Designing an antibody Fv against a Mariniradius DUF4174 protein

A serine in a loop, just past two adjacent aspartates, is the most distinctive residue of this site: both chains of the starting antibody hydrogen-bond to it. The target is a DUF4174 domain-containing protein from Mariniradius, and the site also includes a strand ending in arginine and parts of nearby helices.

Target sequence: MQWKNRVVVYFPEKGKSLEAKGLEEEMAELKLVWFNLDNDLKTNYPKPIHPDFVHSLKGKFDDVSPGSWVLLGLDGGIKLSGRGDPDWKLIFSTINSMPMRRAETKREIYF

Starting Fv: VH: EVQLVQSGAEVKKPGASVKVSCKASGYSFSPYFTYWVRQAPGQGLEWIGEIATYDVSVNFNEKFKSRATLTVDTSTSTAYLELSSLRSEDTAVYYCARYPVGDYWGQGTLVTVSS VL: DIQMTQSPSSLSASVGDRVTITCKASQNIDKYLAWFQQKPGKAPKGLIRSASRLESGVPSRFSGSGSGTDFTLTISSLQPEDFATYYCQQKYKLPHTFGQGTKVEIK

Computed backbone of the complex, before any changes:
Amino acid sequence: MQWKNRVVVYFPEKGKSLEAKGLEEEMAELKLVWFNLDNDLKTNYPKPIHPDFVHSLKGKFDDVSPGSWVLLGLDGGIKLSGRGDPDWKLIFSTINSMPMRRAETKREIYF
Amino acid sequence: EVQLVQSGAEVKKPGASVKVSCKASGYSFSPYFTYWVRQAPGQGLEWIGEIATYDVSVNFNEKFKSRATLTVDTSTSTAYLELSSLRSEDTAVYYCARYPVGDYWGQGTLVTVSS
Amino acid sequence: DIQMTQSPSSLSASVGDRVTITCKASQNIDKYLAWFQQKPGKAPKGLIRSASRLESGVPSRFSGSGSGTDFTLTISSLQPEDFATYYCQQKYKLPHTFGQGTKVEIK
């Protein structure tokens, strides 16, 4: 199955939450969604989340320490790992340096 | 497949420095942490520190913080541990490993510190 | 730092025996525990991550259990290739400390 979004998964320390205020437009342009894998799932994904997807993320990354994050590309592969709060500037620059333009160019060609 | 291949054994005098290399293959190097562990003869495993390959941020065990340096060369997919001011108790096998989504280890590098 | 204490430090066992090794953390580490096997002259090899998840290619006779502070590695029927030293490691908080090891020897 193809991913339609780039994904940041945050594995929170107890009592801490992900901060992404003021970044909504950039995230939408990059098709970037985030998941805060706290006891209460939080996300900027606009649709209901299938429970199997959350279970799959928690299972795949079950050895990622609290207070860490991973960036997943469109292929579902890990593109970055980090400690502490997500480094949004690094994340955005990393996505923009990928073959994102090749994917966009392919869609334009077919349209 | 994931492979980590380390540099060869080293013999050093007290007070010198050593630099151990760890070349990665079979995976994308940048997304993972590379960490270092040592094992003195007949002893257990001791975590030294880790480096986040893409942004080169480093976390150390406090025991080594003043003497250890972790670096990477992303163009060669190689991580390095440098340990300075060597003492006889630094004699050990030094391992690199990568994490998360499982742990994969290099073959180890024996560093012997003797006068 | 989180201290990891293994029990026993060593044991002697015969092929076919059930072997149990324990690992105790000095504070709650949830399920952030890995088990490693090390044979003489070799690097450690990952056996279990997240307390109970078997790594790829690890025989099903190995199992892990526990959460919080008390963890167990079990070998249901010991094989000749299982004589080694076993280490636990916590991945909850840096530095990612190891237990002192448990040597499993031929009786």
């Amino acid at each position: 199955m193809q991913w339609k979004n780039r994904v940041v998964v945050y594995f929170p320390e107890k009592g801490k939450s992900l901060e992404a205020k003021g970044l909504e437009e950039e995230m939408a342009e990059l098709k970037l969604v985030w998941f805060n894998l706290d006891n209460d799932l939080k996300t900027n994904y606009p649709k209901p989340i299938h429970p199997d997807f959350v279970h799959s993320l928690k299972g795949k990354f079950d050895d990622v320490s609290p207070g860490s994050w991973v960036l997943l590309g469109l292929d579902g592969g890990i593109k970055l790992s980090g400690r502490g709060d997500p480094d949004w500037k690094l994340i955005f620059s990393t996505i923009n340096s990928m073959p994102m333009r090749r994917a966009e160019t392919k869609r334009e060609i077919y349209f | 497949e994931v492979q980590l291949v380390q540099s060869g054994a080293e013999v050093k005098k007290p007070g010198a420095s050593v630099k151990v290399s760890c070349k990665a293959s079979g995976y994308s190097f940048s997304p993972y942490f590379t960490y270092w562990v040592r094992q003195a003869p007949g002893q257990g495993l001791e975590w030294i520190g880790e480096i986040a390959t893409y942004d080169v941020s480093v976390n150390f065990n406090e025991k080594f913080k003043s003497r250890a340096t972790l670096t990477v060369d992303t163009s060669t997919s190689t991580a390095y541990l440098e340990l300075s001011s060597l003492r006889s108790e630094d004699t050990a096998v030094y391992y690199c490993a990568r994490y998360p989504v499982g742990d994969y280890w290099g073959q180890g590098t024996l560093v012997t510190v003797s006068s | 730092d989180i201290q990891m204490t293994q029990s026993p430090s060593s044991l002697s066992a015969s092929v076919g025996d059930r072997v149990t090794i324990t690992c105790k953390a000095s504070q709650n580490i949830d399920k952030y525990l890995a088990w490693f096997q090390q044979k003489p002259g070799k690097a450690p090899k990952g056996l279990i991550r997240s307390a109970s998840r078997l790594e790829s290619g690890v025989p099903s006779r190995f199992s892990g259990s526990g959460s919080g502070t008390d963890f167990t590695l079990t070998i249901s029927s010991l094989q000749p290739e299982d004589f080694a030293t076993y280490y636990c490691q916590q991945k909850y908080k840096l530095p990612h400390t190891f237990g002192q090891g448990t040597k499993v020897e031929i009786k």

All structures and binding outcomes here are computed predictions, untested by experiment. Numbering runs sequentially along each chain. Antibody residues are marked VH or VL, and unmarked ones belong to the target. Each design is built on the reference, the best design so far, beginning with the starting Fv.

1. VH Y99R and VL L94K replace a CDR-H3 tyrosine that hydrogen-bonds to S65 and the D63 and S65 backbones, and a CDR-L3 leucine that grazes R83. Once they are made, the predicted interaction is severely undermined. No reliable binding pose emerges, plausibly because the tyrosine's bonds are lost, though added positive charge near R83 could also hurt.

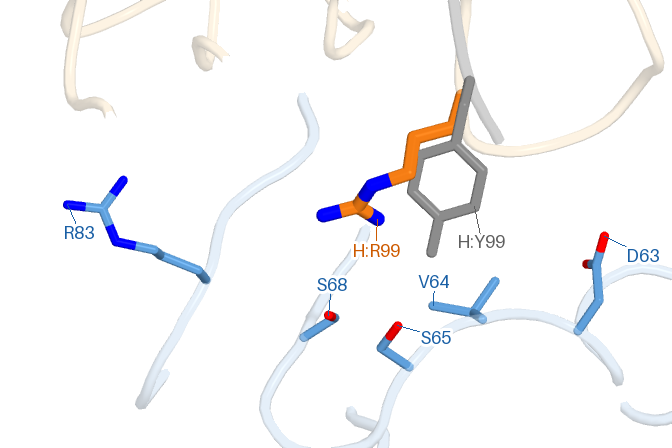
VH Y99R beside D63, S65 and R83, with the old side chain gray, the new one orange and target residues blue. The close-ups each come from a single predicted structure, whose polar contacts are dashed; some don't hold up in repeat predictions, and the text doesn't count them.

2. VH Y54F/G102R changes a CDR-H2 tyrosine that rests on L80 and L90 and hydrogen-bonds to T94, and a CDR-H3 glycine whose backbone bonds to D63. Carrying both, the Fv is predicted to bind worse than the reference. VH R102 keeps the backbone bond, but VH F54 has no lasting contact, which may explain the loss.

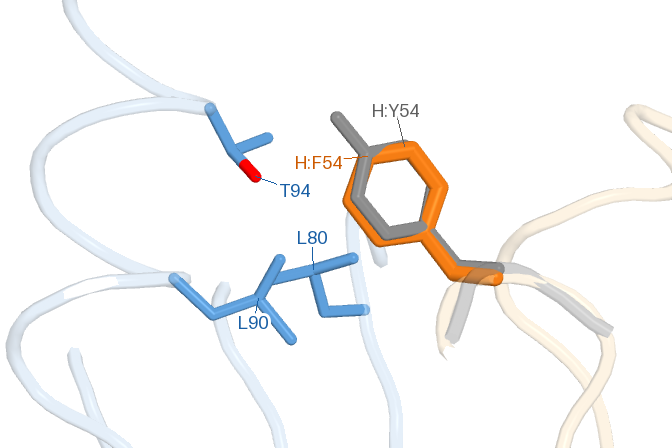
VH Y54F with L80, L90 and T94.

3. VH G102P and VL L94M alter the glycine bonded to D63 and the leucine bordering R83. Against the reference, they are predicted to leave a far poorer binder. The complex cannot be modelled with confidence. Proline lacks an amide hydrogen and restricts the backbone, so it may disrupt CDR-H3.

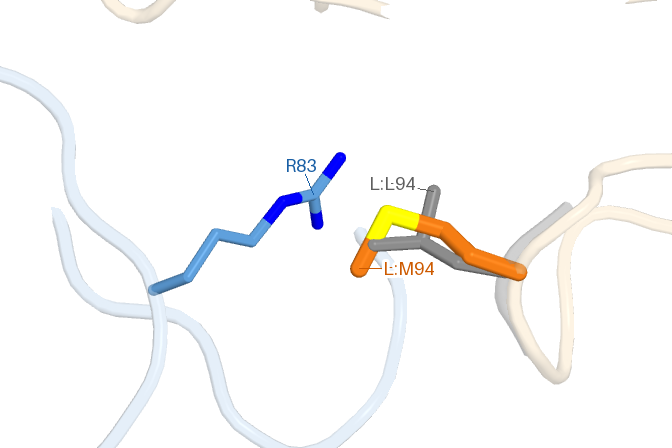
VL L94M next to R83.

4. VH P31N/Y54L/Y99L replaces the tyrosines bonded to T94 and S65, plus a CDR-H1 proline that lies against I78 and K79 and pairs backbones with S81. With these mutations, the modelled interaction is weakened. VH N31 loses that pairing, VH L54 keeps only its hydrophobic contacts, and VH L99 merely brushes R83. Lost hydrogen bonds are a likely cause.

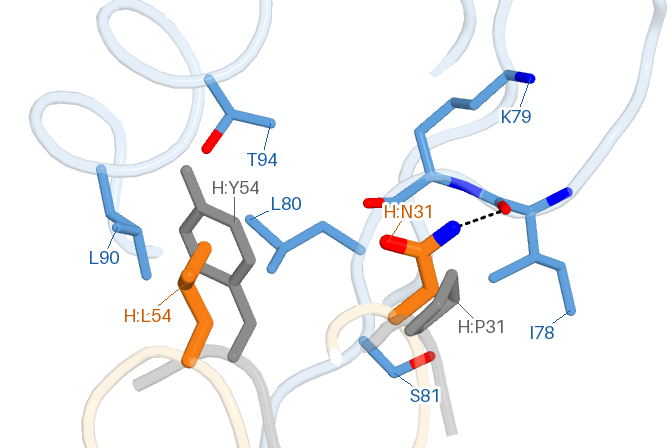
VH P31N/Y54L with I78 through S81, L90 and T94.

5. VH F33W/Y54F and VL Y92S change the CDR-H1 ring covering S81, G82 and R83, the tyrosine bonded to T94, and a CDR-L3 tyrosine against P66. This Fv is expected to bind worse than the reference. VH W33 additionally reaches S68, but the T94 bond and that P66 packing disappear, perhaps outweighing the gain.

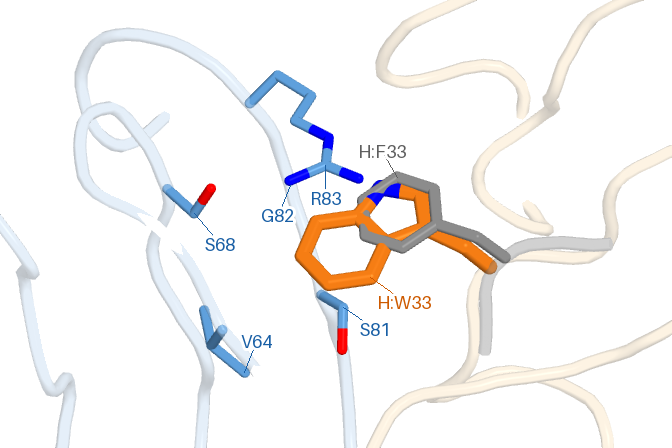
VH F33W with S68, S81, G82 and R83.

6. VH G102M and VL H96W replace the glycine bonded to D63 and a CDR-L3 histidine bonded to S65. Against the reference, predicted binding is about unchanged, and neither is kept. VH M102 retains the backbone bond, while VL W96 only skims S65 and R83, suggesting that the histidine's bond is dispensable.

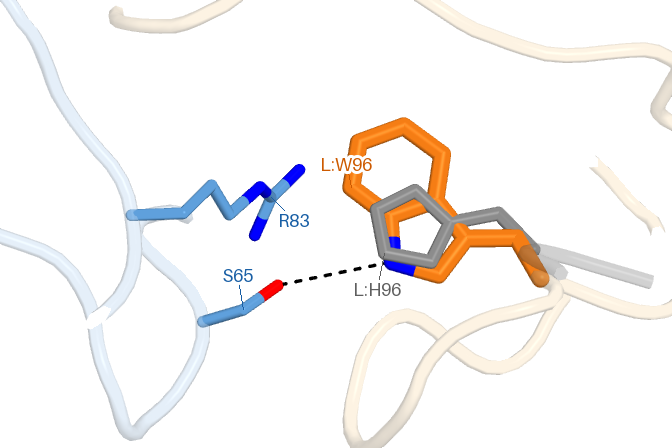
VL H96W with S65 and R83.

7. VH E50P and VL S50N/L94I change the CDR-H2 glutamate salt-bridged to R83, a CDR-L2 serine against D62, and the leucine near R83. Once they are made, the computed interaction is badly undermined. There is no trustworthy pose to inspect, but losing the salt bridge and putting proline into an antibody strand are both plausible causes.

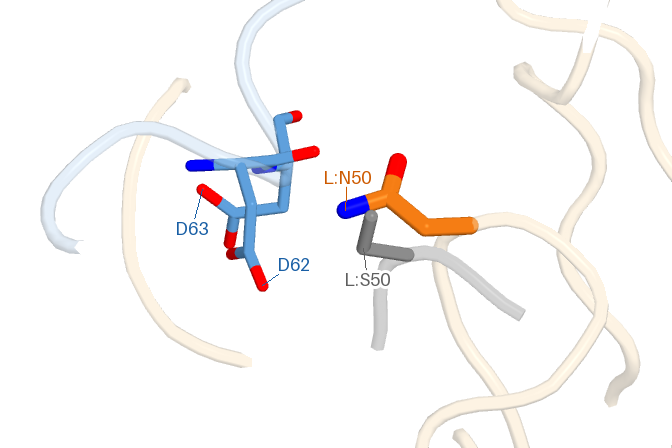
VL S50N beside D62 and D63.

8. VH Y32R/G102E replaces a CDR-H1 tyrosine lying on I78 and the glycine bonded to D63. Carrying the pair, the Fv is predicted to bind like the reference, which stays. VH R32 still meets I78, probably through its aliphatic stem. VH E102 loses steady contact, perhaps offset by a new salt bridge from VL R49 to D63.

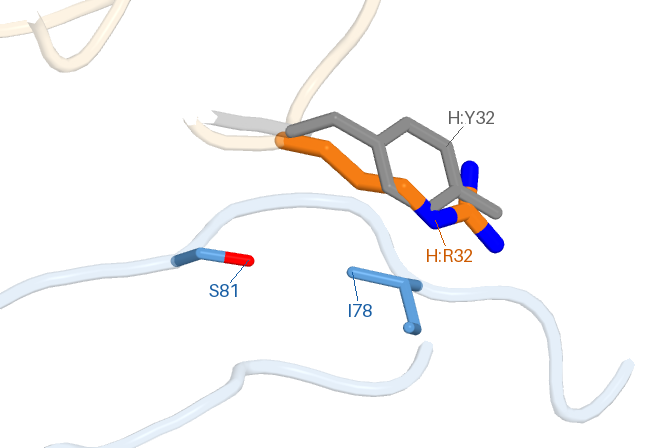
VH Y32R with I78 and S81.

9. VH Y99F/G102D and VL S50R alter the tyrosine bonded to D63 and S65, the glycine bonded to D63, and the serine against D62. Relative to the reference, they are predicted to give a much poorer binder. No dependable pose results. Phenylalanine lacks the hydrogen-bonding hydroxyl, a reasonable suspect, although this design cannot isolate it.

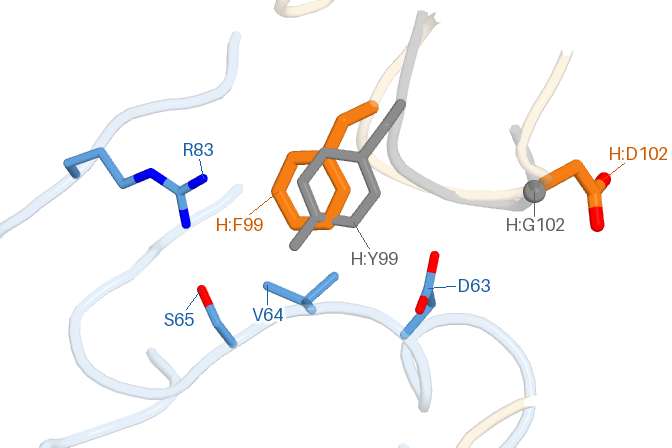
VH Y99F/G102D with D63, V64, S65 and R83.

10. VH Y54W/V101Y and VL K91R enlarge the tyrosine on L80 and L90, a CDR-H3 valine on F61, and a CDR-L3 lysine whose backbone bonds to S65. With them in place, the predicted interaction is greatly weakened. Both new rings find extra packing, but that S65 bond, the VH P31 backbone pairing with S81 and the VH Y32 contact with I78 vanish. The bulk may shift the Fv out of register.

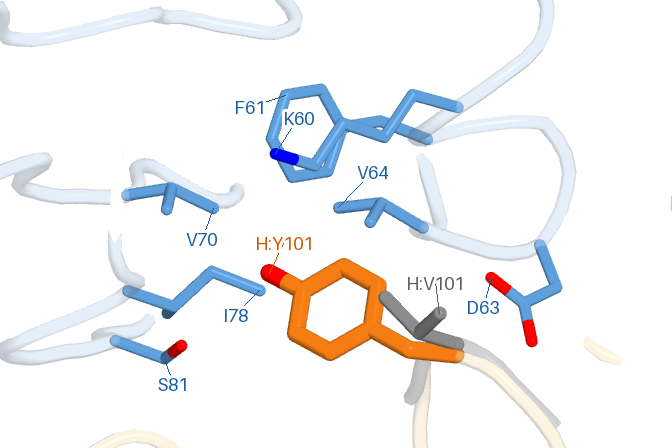
VH V101Y with F61, D63, V64 and I78.

11. VH P31Q/F33L and VL R53K change two residues covering I78 to R83 and a CDR-L2 arginine that bonds to the G59 backbone and salt-bridges D62. This Fv is expected to bind far worse than the reference. VH Q31 loses I78, VH L33 keeps only S81, and VL K53 keeps only D62. Thinner contact on both patches probably adds up.

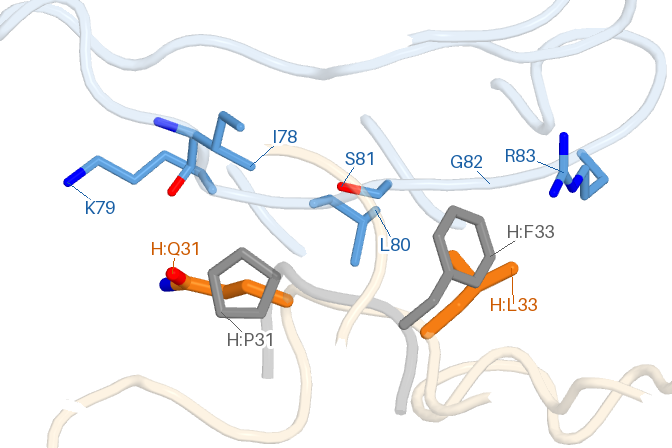
VH P31Q/F33L along I78 through R83.

12. VH P100E and VL S50R replace a CDR-H3 proline on V64 and the serine against D62. Against the reference, they are predicted to leave a poorer binder. Both new residues make only glancing contact, VH P31 loses its backbone pairing with S81, and VH V101 its bond to D63. The proline may help shape CDR-H3, and glutamate seems ill suited to an acidic loop.

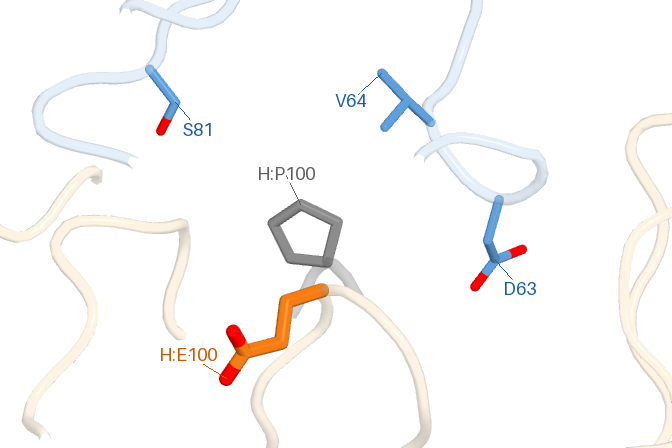
VH P100E with D63, V64 and S81.

13. VH P31A/S57K changes the proline on I78, K79 and S81, and a CDR-H2 serine with no lasting target contact. Once they are made, the predicted interaction is strengthened, and this becomes the reference. VH A31 keeps the proline's contacts and VH K57 makes no steady ones, so the contacts do not explain the gain.

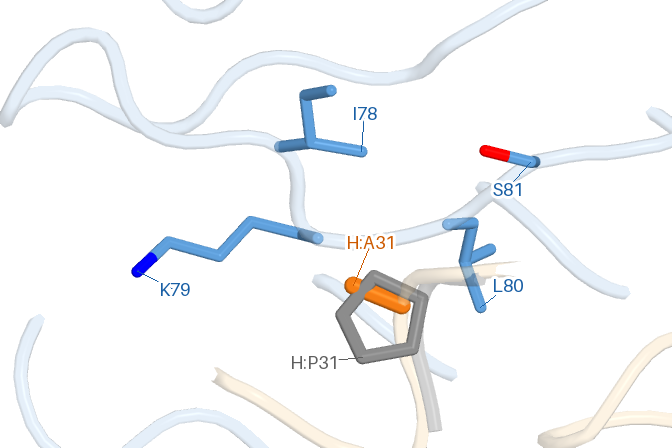
VH P31A with I78, K79, L80 and S81.

14. VH E50G/Y99Q and VL K91N replace the glutamate paired with R83, the tyrosine bonded to D63 and S65, and the lysine whose backbone bonds to S65. Carrying these, the Fv is predicted to bind far worse than the new reference. It finds no convincing pose, possibly because polar anchors on strand and loop go together.

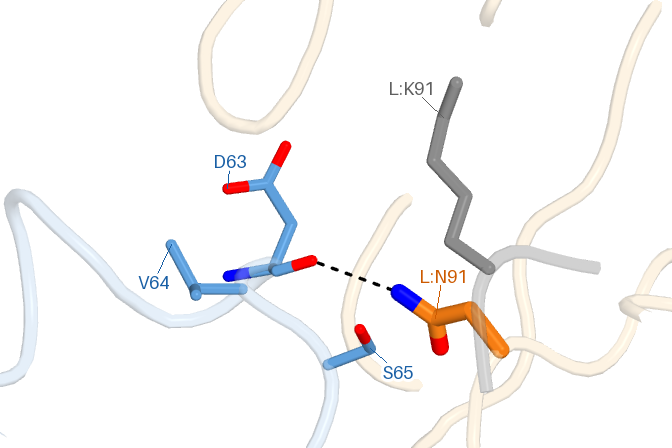
VL K91N with D63, V64 and S65.

15. VH Y32F and VL R53W change the tyrosine on I78 and the arginine holding G59 and D62. Compared with the reference, the expected result is a poorer binder. VH F32 still covers I78, whereas VL W53 just leans on G59, with no hydrogen bond or salt bridge. Losing the arginine is the likelier cause.

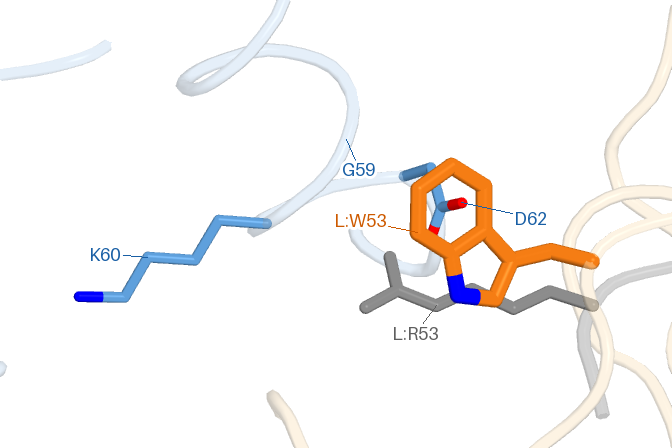
VL R53W with G59, K60 and D62.

16. VH D55I and VL S50H replace a CDR-H2 aspartate that touches L90 near the like-charged D87, and the serine that now also bonds to the D62 backbone. With both made, the modelled interaction is roughly preserved, and the reference stays. VH I55 keeps L90 and VL H50 keeps D62. Any relief of repulsion may be offset elsewhere, as VH G102 loses its D63 bond.

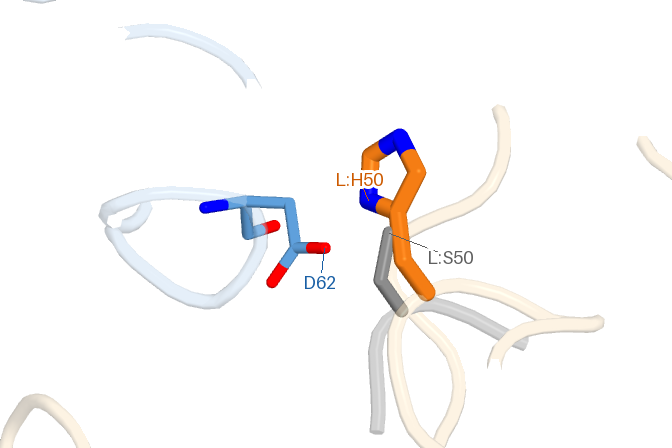
VL S50H beside D62.

17. VH Y54K/D55S and VL L33V change the tyrosine on L80 and L90 (no longer bonded to T94 in this reference), the aspartate near D87, and a CDR-L1 leucine without steady target contact. Carrying them, the Fv is predicted to bind better and becomes the reference. VH K54 keeps both leucine contacts, presumably through its methylenes, while VH S55 hardly reaches L90. Less negative charge near D87 may help, though design 16 removed the same aspartate without a gain, and no mutation here can be credited alone.

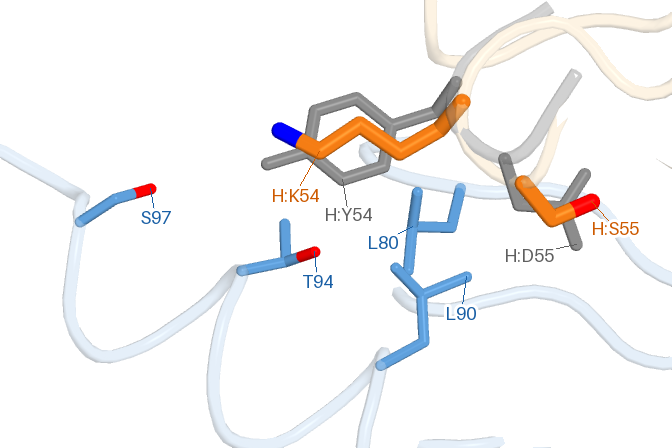
VH Y54K/D55S with L80, L90, T94 and S97.

The best overall is design 17, which carries VH P31A/Y54K/D55S/S57K and VL L33V. Its interface is confidently modelled, and it is predicted to bind far better than the starting Fv.

Final Fv: VH: EVQLVQSGAEVKKPGASVKVSCKASGYSFSAYFTYWVRQAPGQGLEWIGEIATKSVKVNFNEKFKSRATLTVDTSTSTAYLELSSLRSEDTAVYYCARYPVGDYWGQGTLVTVSS VL: DIQMTQSPSSLSASVGDRVTITCKASQNIDKYVAWFQQKPGKAPKGLIRSASRLESGVPSRFSGSGSGTDFTLTISSLQPEDFATYYCQQKYKLPHTFGQGTKVEIK

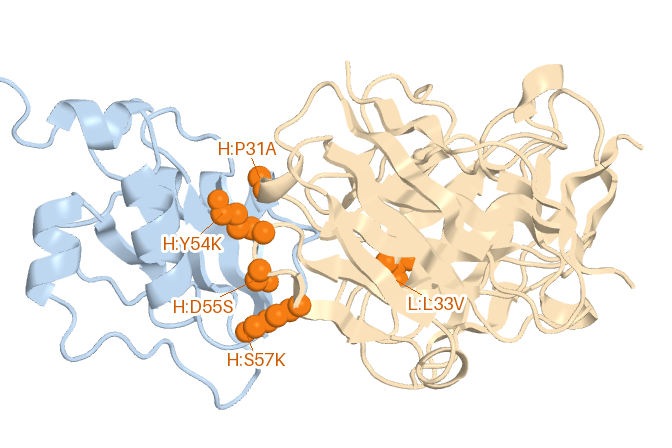
The final complex, with the target pale blue, the Fv pale orange and side chains that differ from the start as orange spheres.

So what does this target want? At the acidic loop, the predictions favor tyrosine at VH 99 to bond with D63 and S65. Every design replacing it fares worse, though always alongside other mutations. They also favor compact VH P100 and VH V101 against V64 and F61, and arginines at VL 49 and VL 53 to pair with D62.

Along the strand, they favor a small residue at VH 31 that preserves backbone pairing with S81, phenylalanine at VH 33, and glutamate at VH 50 for R83. Near L80 and L90, lysine at VH 54 with serine at VH 55 is the favored combination among those tried.

VH 32, VH 102 and VL 96 appear to tolerate some change. The predictions argue against new prolines at VH 50 or VH 102, arginine at VL 50, and enlarging several interface residues at once, where extra packing does not make up for lost backbone hydrogen bonds.